Mutating a nanobody against a bacterial HMA domain

The target is an HMA domain-containing protein from a Nitrospinota bacterium.

Target sequence: MAQTTIHIDGMTCGHCANWVSEALKKLDGVTSVSVSVGEKNALVEHDEEKVTEEMMVSAVEQAGYSVKSFE

Starting nanobody, numbered sequentially along its chain: QVQLQESGGGVVGPGGSLRLACAFSGRGVRIVFMAWFRQTPGEERDFVAAILWQLGWISYGDFVEGRFTITRDNAKNTVNLQMNFLKPEDTADYYCAAHVRDDAGEYYFYWGQGTQVTVSS

The predicted pose of the binder on its target:
């Protein structure tokens, strides 16, 4: 299990955070997602073999938000 | 400039139905999501429903309890709110809102003017 922090642009409200959270949770291998509008990030716990950074970028961008960086 | 134009409000009896519509217009921006909120005098605006524009994902406020349905028409940049089984508690000004992204990558939130829904016996 890995823990990834994603910095995300465009999350200006709680609904934004909810959709980002739902998009990431739909990835097979994600076990938890914690999204902070104030910190502009998402903390994702996931299976390293199933969930790649590319998959996480794609999920966030399909929800209409931008990945700025990873920690 | 971005404009939101609501329509479809009115007066109905309890148990009745109304269909609200909201047309979005604007150049140089993309819709991220559109939403409906409602407000009674002296209260904060309550979330009613939202639809994520690209994916079509939908979220409803808890009080909706399956009575309202949000839909979109991508070709016309409109959202609709079908409101069924209306109760006196649903009486409010209903506001359309749009979260958009401009060409520079900046995000903005716009509000419509509101349309009144009145449920009375």
């Amino acid at each position: 299990m890995a823990q990834t922090t994603i910095h995300i642009d465009g999350m200006t409200c709680g609904h934004c955070a909810n959709w980002v959270s739902e998009a990431l949770k739909k990835l097979d291998g994600v076990t938890s997602v914690s999204v902070s509008v104030g910190e502009k990030n998402a903390l994702v716990e996931h299976d390293e073999e199933k969930v790649t950074e590319e998959m996480m970028v794609s999920a966030v961008e399909q929800a209409g938000y931008s990945v700025k960086s990873f920690e | 400039q971005v404009q939101l134009q609501e329509s479809g409000g009115g007066v109905v009896g309890p148990g009745g139905s109304l269909r609200l519509a909201c047309a979005f217009s604007g150049r140089g921006v993309r819709i991220v999501f559109m939403a409906w909120f409602r407000q009674t005098p002296g209260e904060e605006r309550d979330f009613v429903a939202a639809i994520l524009w690209q994916l079509g994902w939908i979220s409803y406020g808890d009080f909706v309890e399956g009575r309202f349905t949000i839909t979109r028409d991508n070709a016309k940049n409109t959202v609709n709110l079908q409101m069924n089984f209306l109760k006196p508690e649903d009486t409010a000004d209903y506001y359309c809102a749009a979260h958009v992204r401009d060409d520079a990558g900046e995000y903005y939130f716009y509000w419509g003017q509101g349309t009144q829904v009145t449920v009375s016996s």

Every structure and binding effect described here is a computed prediction, and none has been measured.

The first design puts glutamate in place of the binder's Tyr107, in CDR3, and according to the structural model this decreases binding. The tyrosine rests against the target's Asp9 and Gly10 and hydrogen-bonds to the backbone of Gly64. Glutamate yields no reliable pose, perhaps because it gives up the ring and brings a negative charge near Asp9.

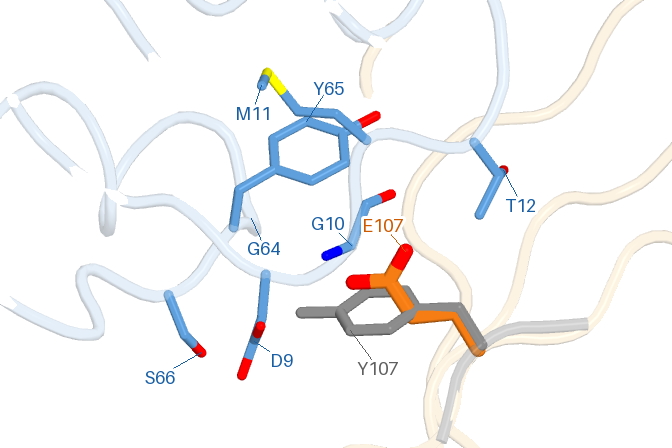
Glutamate in place of Tyr107, laid onto the earlier pose near Asp9, Gly10 and Gly64, with the old side chain gray, the new one orange and target residues blue. The close-ups each come from a single predicted structure, whose polar contacts are dashed; the text follows the consensus of the predictions, so the two can differ.

With tryptophan in place of Ile51 in CDR2 and threonine in place of Arg101 in CDR3, the binder is predicted to bind about as strongly as before. The old residues only graze the target's Trp19 and Ser66, respectively, and neither replacement makes a lasting contact, so there seems little to lose. The starting sequence remains the working design.

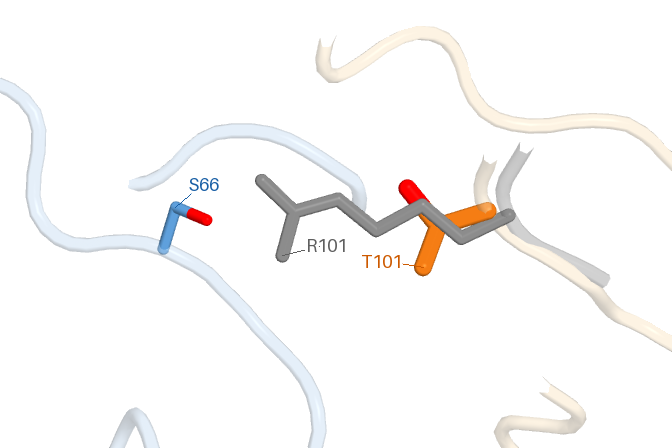
Threonine in place of Arg101, shown with the target's Ser66.

Leucine in place of the binder's Phe33, in CDR1, reduces predicted binding. Phenylalanine lies against the target's Cys13 and Trp19, while the leucine variant cannot be placed with confidence. Both side chains are hydrophobic, so the broad, flat ring may be what matters.

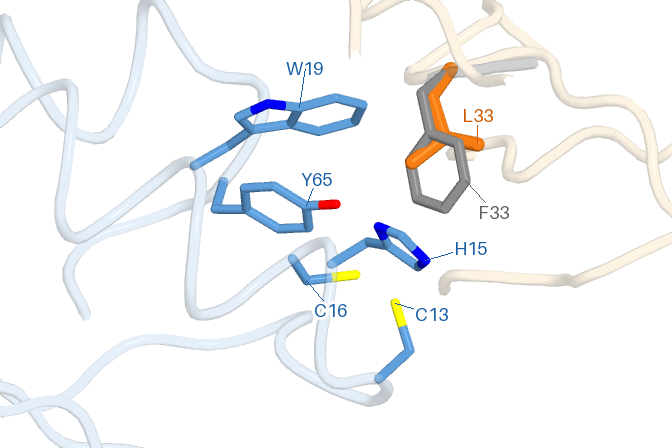
Leucine in place of Phe33, near the target's Cys13 and Trp19.

The variant with tyrosine in place of Val32, also in CDR1, is a much weaker predicted binder than the working design. Valine sits against the target's Gly64 and Tyr65, and the pose becomes uncertain with tyrosine. Glycine lets a partner come right up to the backbone, which probably leaves too little room for a large ring.

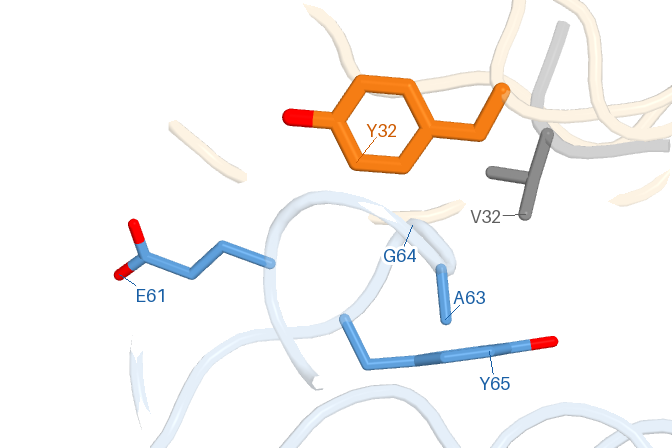
Tyrosine in place of Val32, beside the target's Gly64 and Tyr65.

Tyrosine in place of His99, within CDR3, strongly favors binding in the model. Histidine offers a hydrogen bond to the target's Thr12. Tyrosine instead packs against Gly10 and Thr12 and hydrogen-bonds to the Gly10 backbone, so its longer reach appears to suit this loop. Elsewhere, the binder's Ser59 meets His15, Phe109 meets Thr12, and Tyr107 gains a hydrogen bond to Ser66. This becomes the working design.

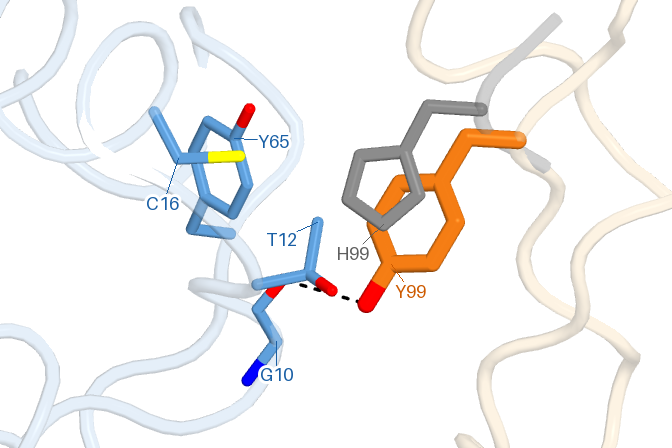
Tyrosine in place of His99, with the target's Gly10 and Thr12.

According to the model, tyrosine in place of Leu52 together with serine in place of Leu55 greatly decreases binding. These CDR2 leucines cover helical surface on the target, Leu52 at Trp19 and Ala63, and Leu55 at Gln62 and Ala63. No dependable pose emerges. Crowding at 52 or lost hydrophobic contact at 55 could each be responsible.

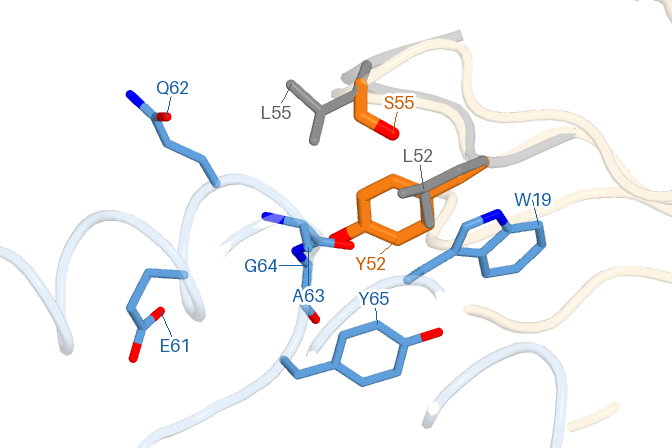
Tyrosine in place of Leu52 and serine in place of Leu55, laid onto the earlier pose near the target's Trp19, Gln62 and Ala63.

With threonine in place of Tyr107, the binder is expected to bind far more weakly. The tyrosine's packing against the target's Asp9 and Gly10 and its hydrogen bonds to Gly64 and Ser66 all disappear, and threonine, probably too short to reach, makes no stable contact. Other contacts rearrange too, with the binder's Val32 leaving Tyr65 and Leu55 leaving Ala63.

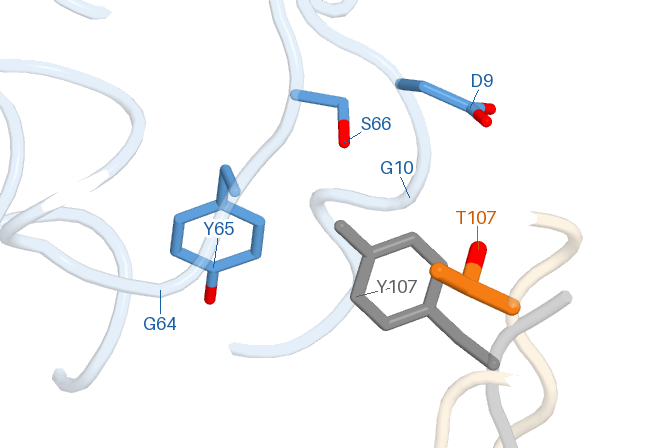
Threonine in place of Tyr107, with the target's Asp9, Gly10, Gly64 and Ser66.

In this binder, serine in place of Arg101 reduces predicted binding. In the current working design, the arginine forms a salt bridge with the target's Glu61 and a hydrogen bond to Ser66, and serine keeps neither. Arginine was barely engaged when threonine replaced it earlier, which suggests that its value depends on the surrounding interface.

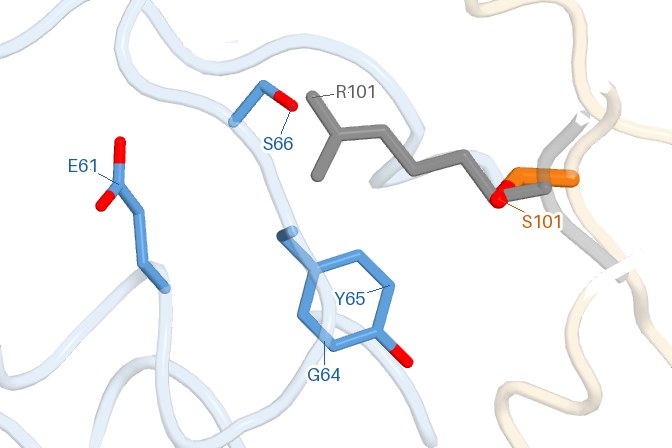
Serine in place of Arg101, near the target's Glu61 and Ser66.

The variant with phenylalanine in place of Leu52 and tyrosine in place of Arg101 is predicted to be a far weaker binder than the working design. It puts a rigid ring where leucine fits against the target's Trp19 and Ala63, and removes the charge that pairs with Glu61. The pose is uncertain, and the two effects cannot be separated.

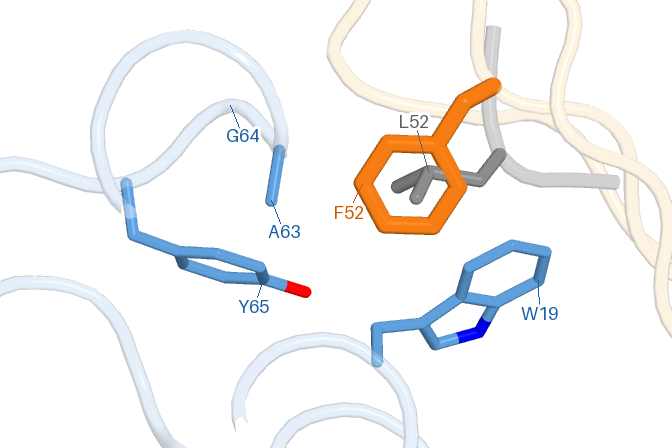
Phenylalanine in place of Leu52, near the target's Trp19 and Ala63.

Phenylalanine in place of Leu52, now with tyrosine in place of Phe109 in CDR3, strongly disfavors binding in the model. Phe109 ordinarily touches the target's Thr12, but this variant has no trustworthy pose. Each design with a ring at 52 has fared badly, hinting at limited space beside Trp19, though each also carries a second mutation.

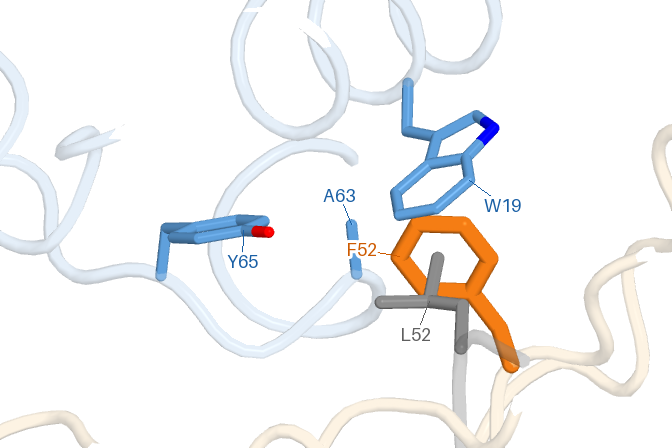
Phenylalanine in place of Leu52, with the target's Trp19, Ala63 and Tyr65.

According to the structural model, proline in place of Leu52 plus phenylalanine in place of Tyr107 sharply decreases binding. Proline constrains the backbone and cannot reach as far as leucine toward the target's Trp19 and Ala63. Phenylalanine keeps the ring at 107 but lacks the hydroxyl for hydrogen bonding near Gly64 and Ser66. With no reliable pose, either explanation remains possible.

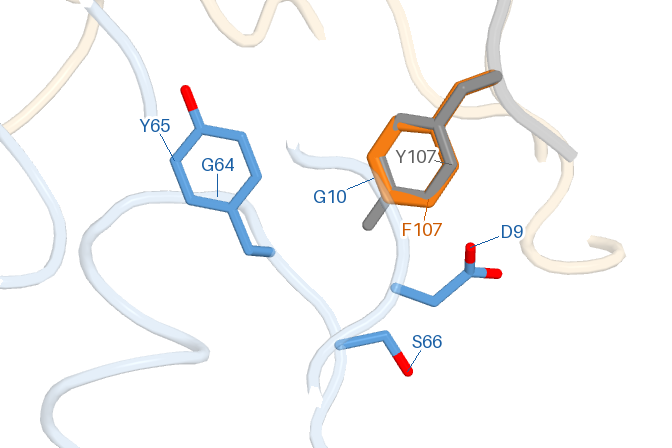
Phenylalanine in place of Tyr107, near the target's Asp9, Gly10, Gly64 and Ser66.

Given glutamine in place of Tyr107 and histidine in place of Phe109, the binder is predicted to hold the target much more weakly. The original rings lie along the target's Asp9, Gly10 and Thr12, and the variant finds no convincing placement. Both replacements can form hydrogen bonds, but that may be a poor exchange for broad packing surfaces.

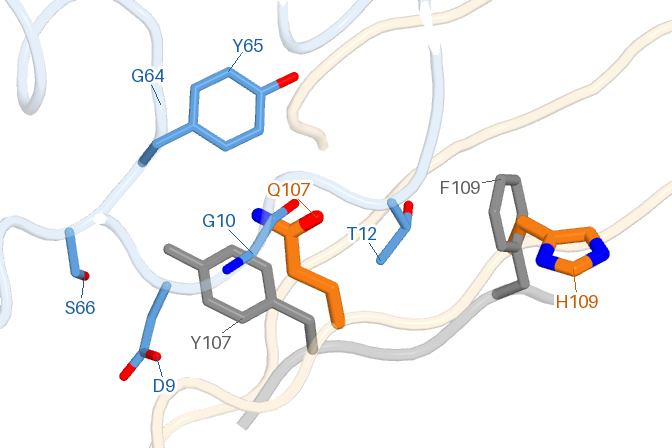
Glutamine in place of Tyr107 and histidine in place of Phe109, with the target's Asp9, Gly10 and Thr12.

Leucine in place of Phe33 combined with isoleucine in place of Phe109 greatly reduces computed binding. In the working design both rings touch the target's Thr12, and Phe33 also meets Trp19. The pose is again unreliable. Leucine at 33 was unfavorable alone, so it probably contributes, while isoleucine's share is unknown.

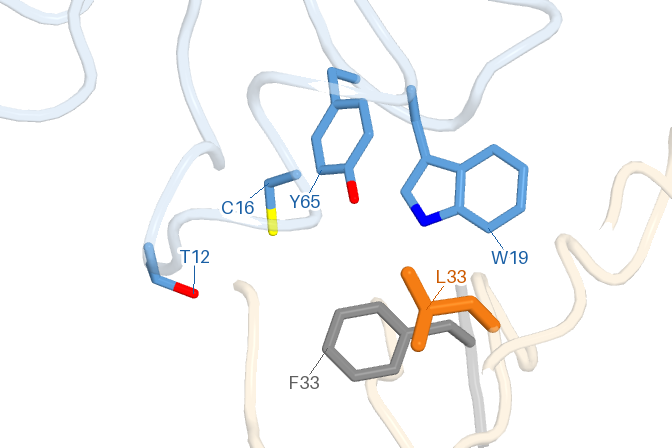
Leucine in place of Phe33, near the target's Thr12 and Trp19.

The variant with tyrosine in place of Ile51 and glutamine in place of Ser59, both in CDR2, is a stronger predicted binder than the working design. Position 51 only brushes the target's Trp19 either way. Glutamine keeps serine's packing and hydrogen bonding with His15, and adds a hydrogen bond to that residue's backbone and packing against Trp19. Its extra length is a plausible source of the gain, although it is not tested alone. The binder's Tyr99 also picks up Cys16 and a hydrogen bond to Thr12, while Phe109 leaves Thr12 and Tyr107 loses a hydrogen bond to Ser66. Both mutations enter the working design.

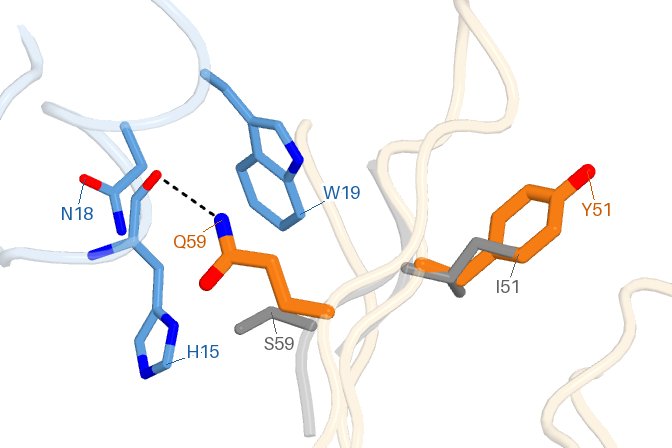
Glutamine in place of Ser59 and tyrosine in place of Ile51, with the target's His15, Asn18 and Trp19.

Isoleucine in place of Val32 has an essentially neutral influence on predicted binding. It rests on the target's Gly64 and Tyr65 just as valine does, so the site seems to accept a little extra bulk without rewarding it. The working design keeps valine.

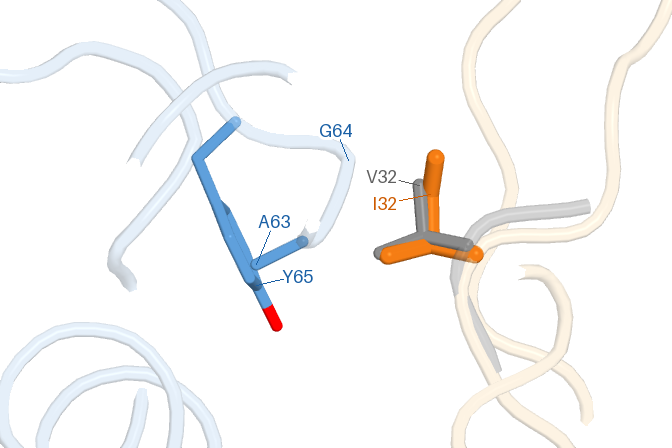
Isoleucine in place of Val32, beside the target's Gly64 and Tyr65.

According to the model, threonine in place of Ile58 in CDR2 together with tryptophan in place of Tyr107 increases binding. Ile58 hardly reaches the target's Trp19, and threonine makes no persistent contact. Tryptophan preserves the packing against Asp9, Gly10 and Tyr65 and trades the hydrogen bond to the Gly64 backbone for one to Asp9, a natural partner for its ring NH. The binder's Arg30 now bonds to the Gly64 backbone, and Arg101 forms a salt bridge with Asp9. The contacts point toward tryptophan, but the result belongs to the pair, and both are kept.

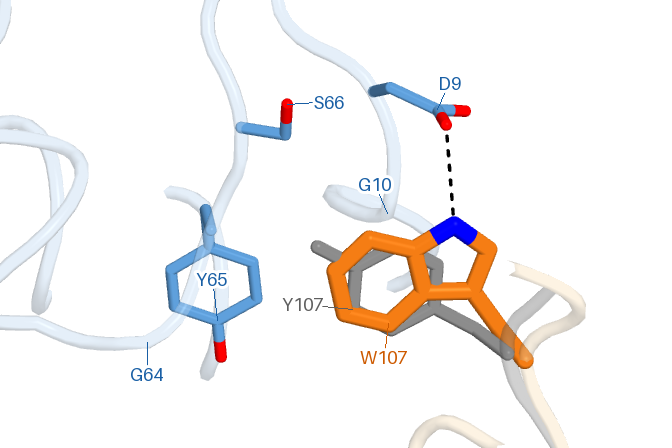
Tryptophan in place of Tyr107, with the target's Asp9, Gly10, Gly64 and Tyr65.

That design is the best overall. It carries Tyr51, Thr58, Gln59, Tyr99 and Trp107, has a confidently modelled interface, and is predicted to bind far better than the starting nanobody.

Final sequence: QVQLQESGGGVVGPGGSLRLACAFSGRGVRIVFMAWFRQTPGEERDFVAAYLWQLGWTQYGDFVEGRFTITRDNAKNTVNLQMNFLKPEDTADYYCAAYVRDDAGEWYFYWGQGTQVTVSS

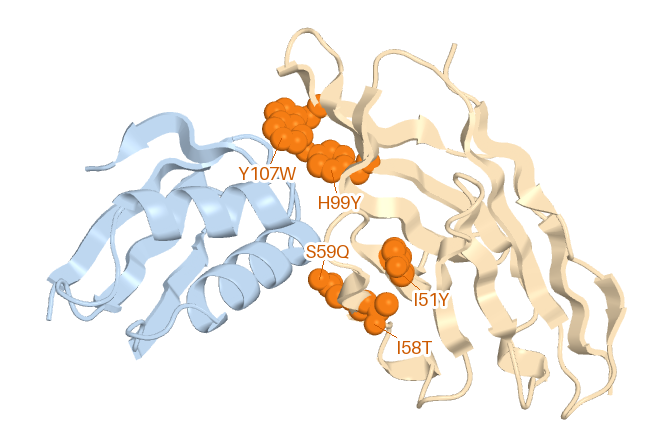
The final complex, with the target pale blue, the binder pale orange and side chains that differ from the start as orange spheres.

The predictions favor a binder that surrounds the target's Trp19 and nearby helical surface with hydrophobic side chains. Phe33, Ala50, Leu52 and Trp57 all meet Trp19, with Leu55 on Gln62 and Ala63 and the framework's Phe47 on His15, although Phe47, Ala50 and Trp57 were never varied. A long, neutral polar residue such as glutamine at 59 appears to suit His15.

Along the target's Asp9, Gly10 and Thr12, the model favors large aromatics that also donate hydrogen bonds: tyrosine at 99 and tryptophan or tyrosine at 107. Position 32 wants a compact branched side chain against Gly64 and Tyr65, and arginine at 101 is worth keeping where it can reach an acidic partner. Positions 51 and 58 contribute little direct contact.

The predictions argue against tyrosine at 32, leucine at 33, serine at 101, and short or acidic residues at 107. They also discourage replacing Leu52, Leu55 or Phe109, though that evidence comes only from paired mutations.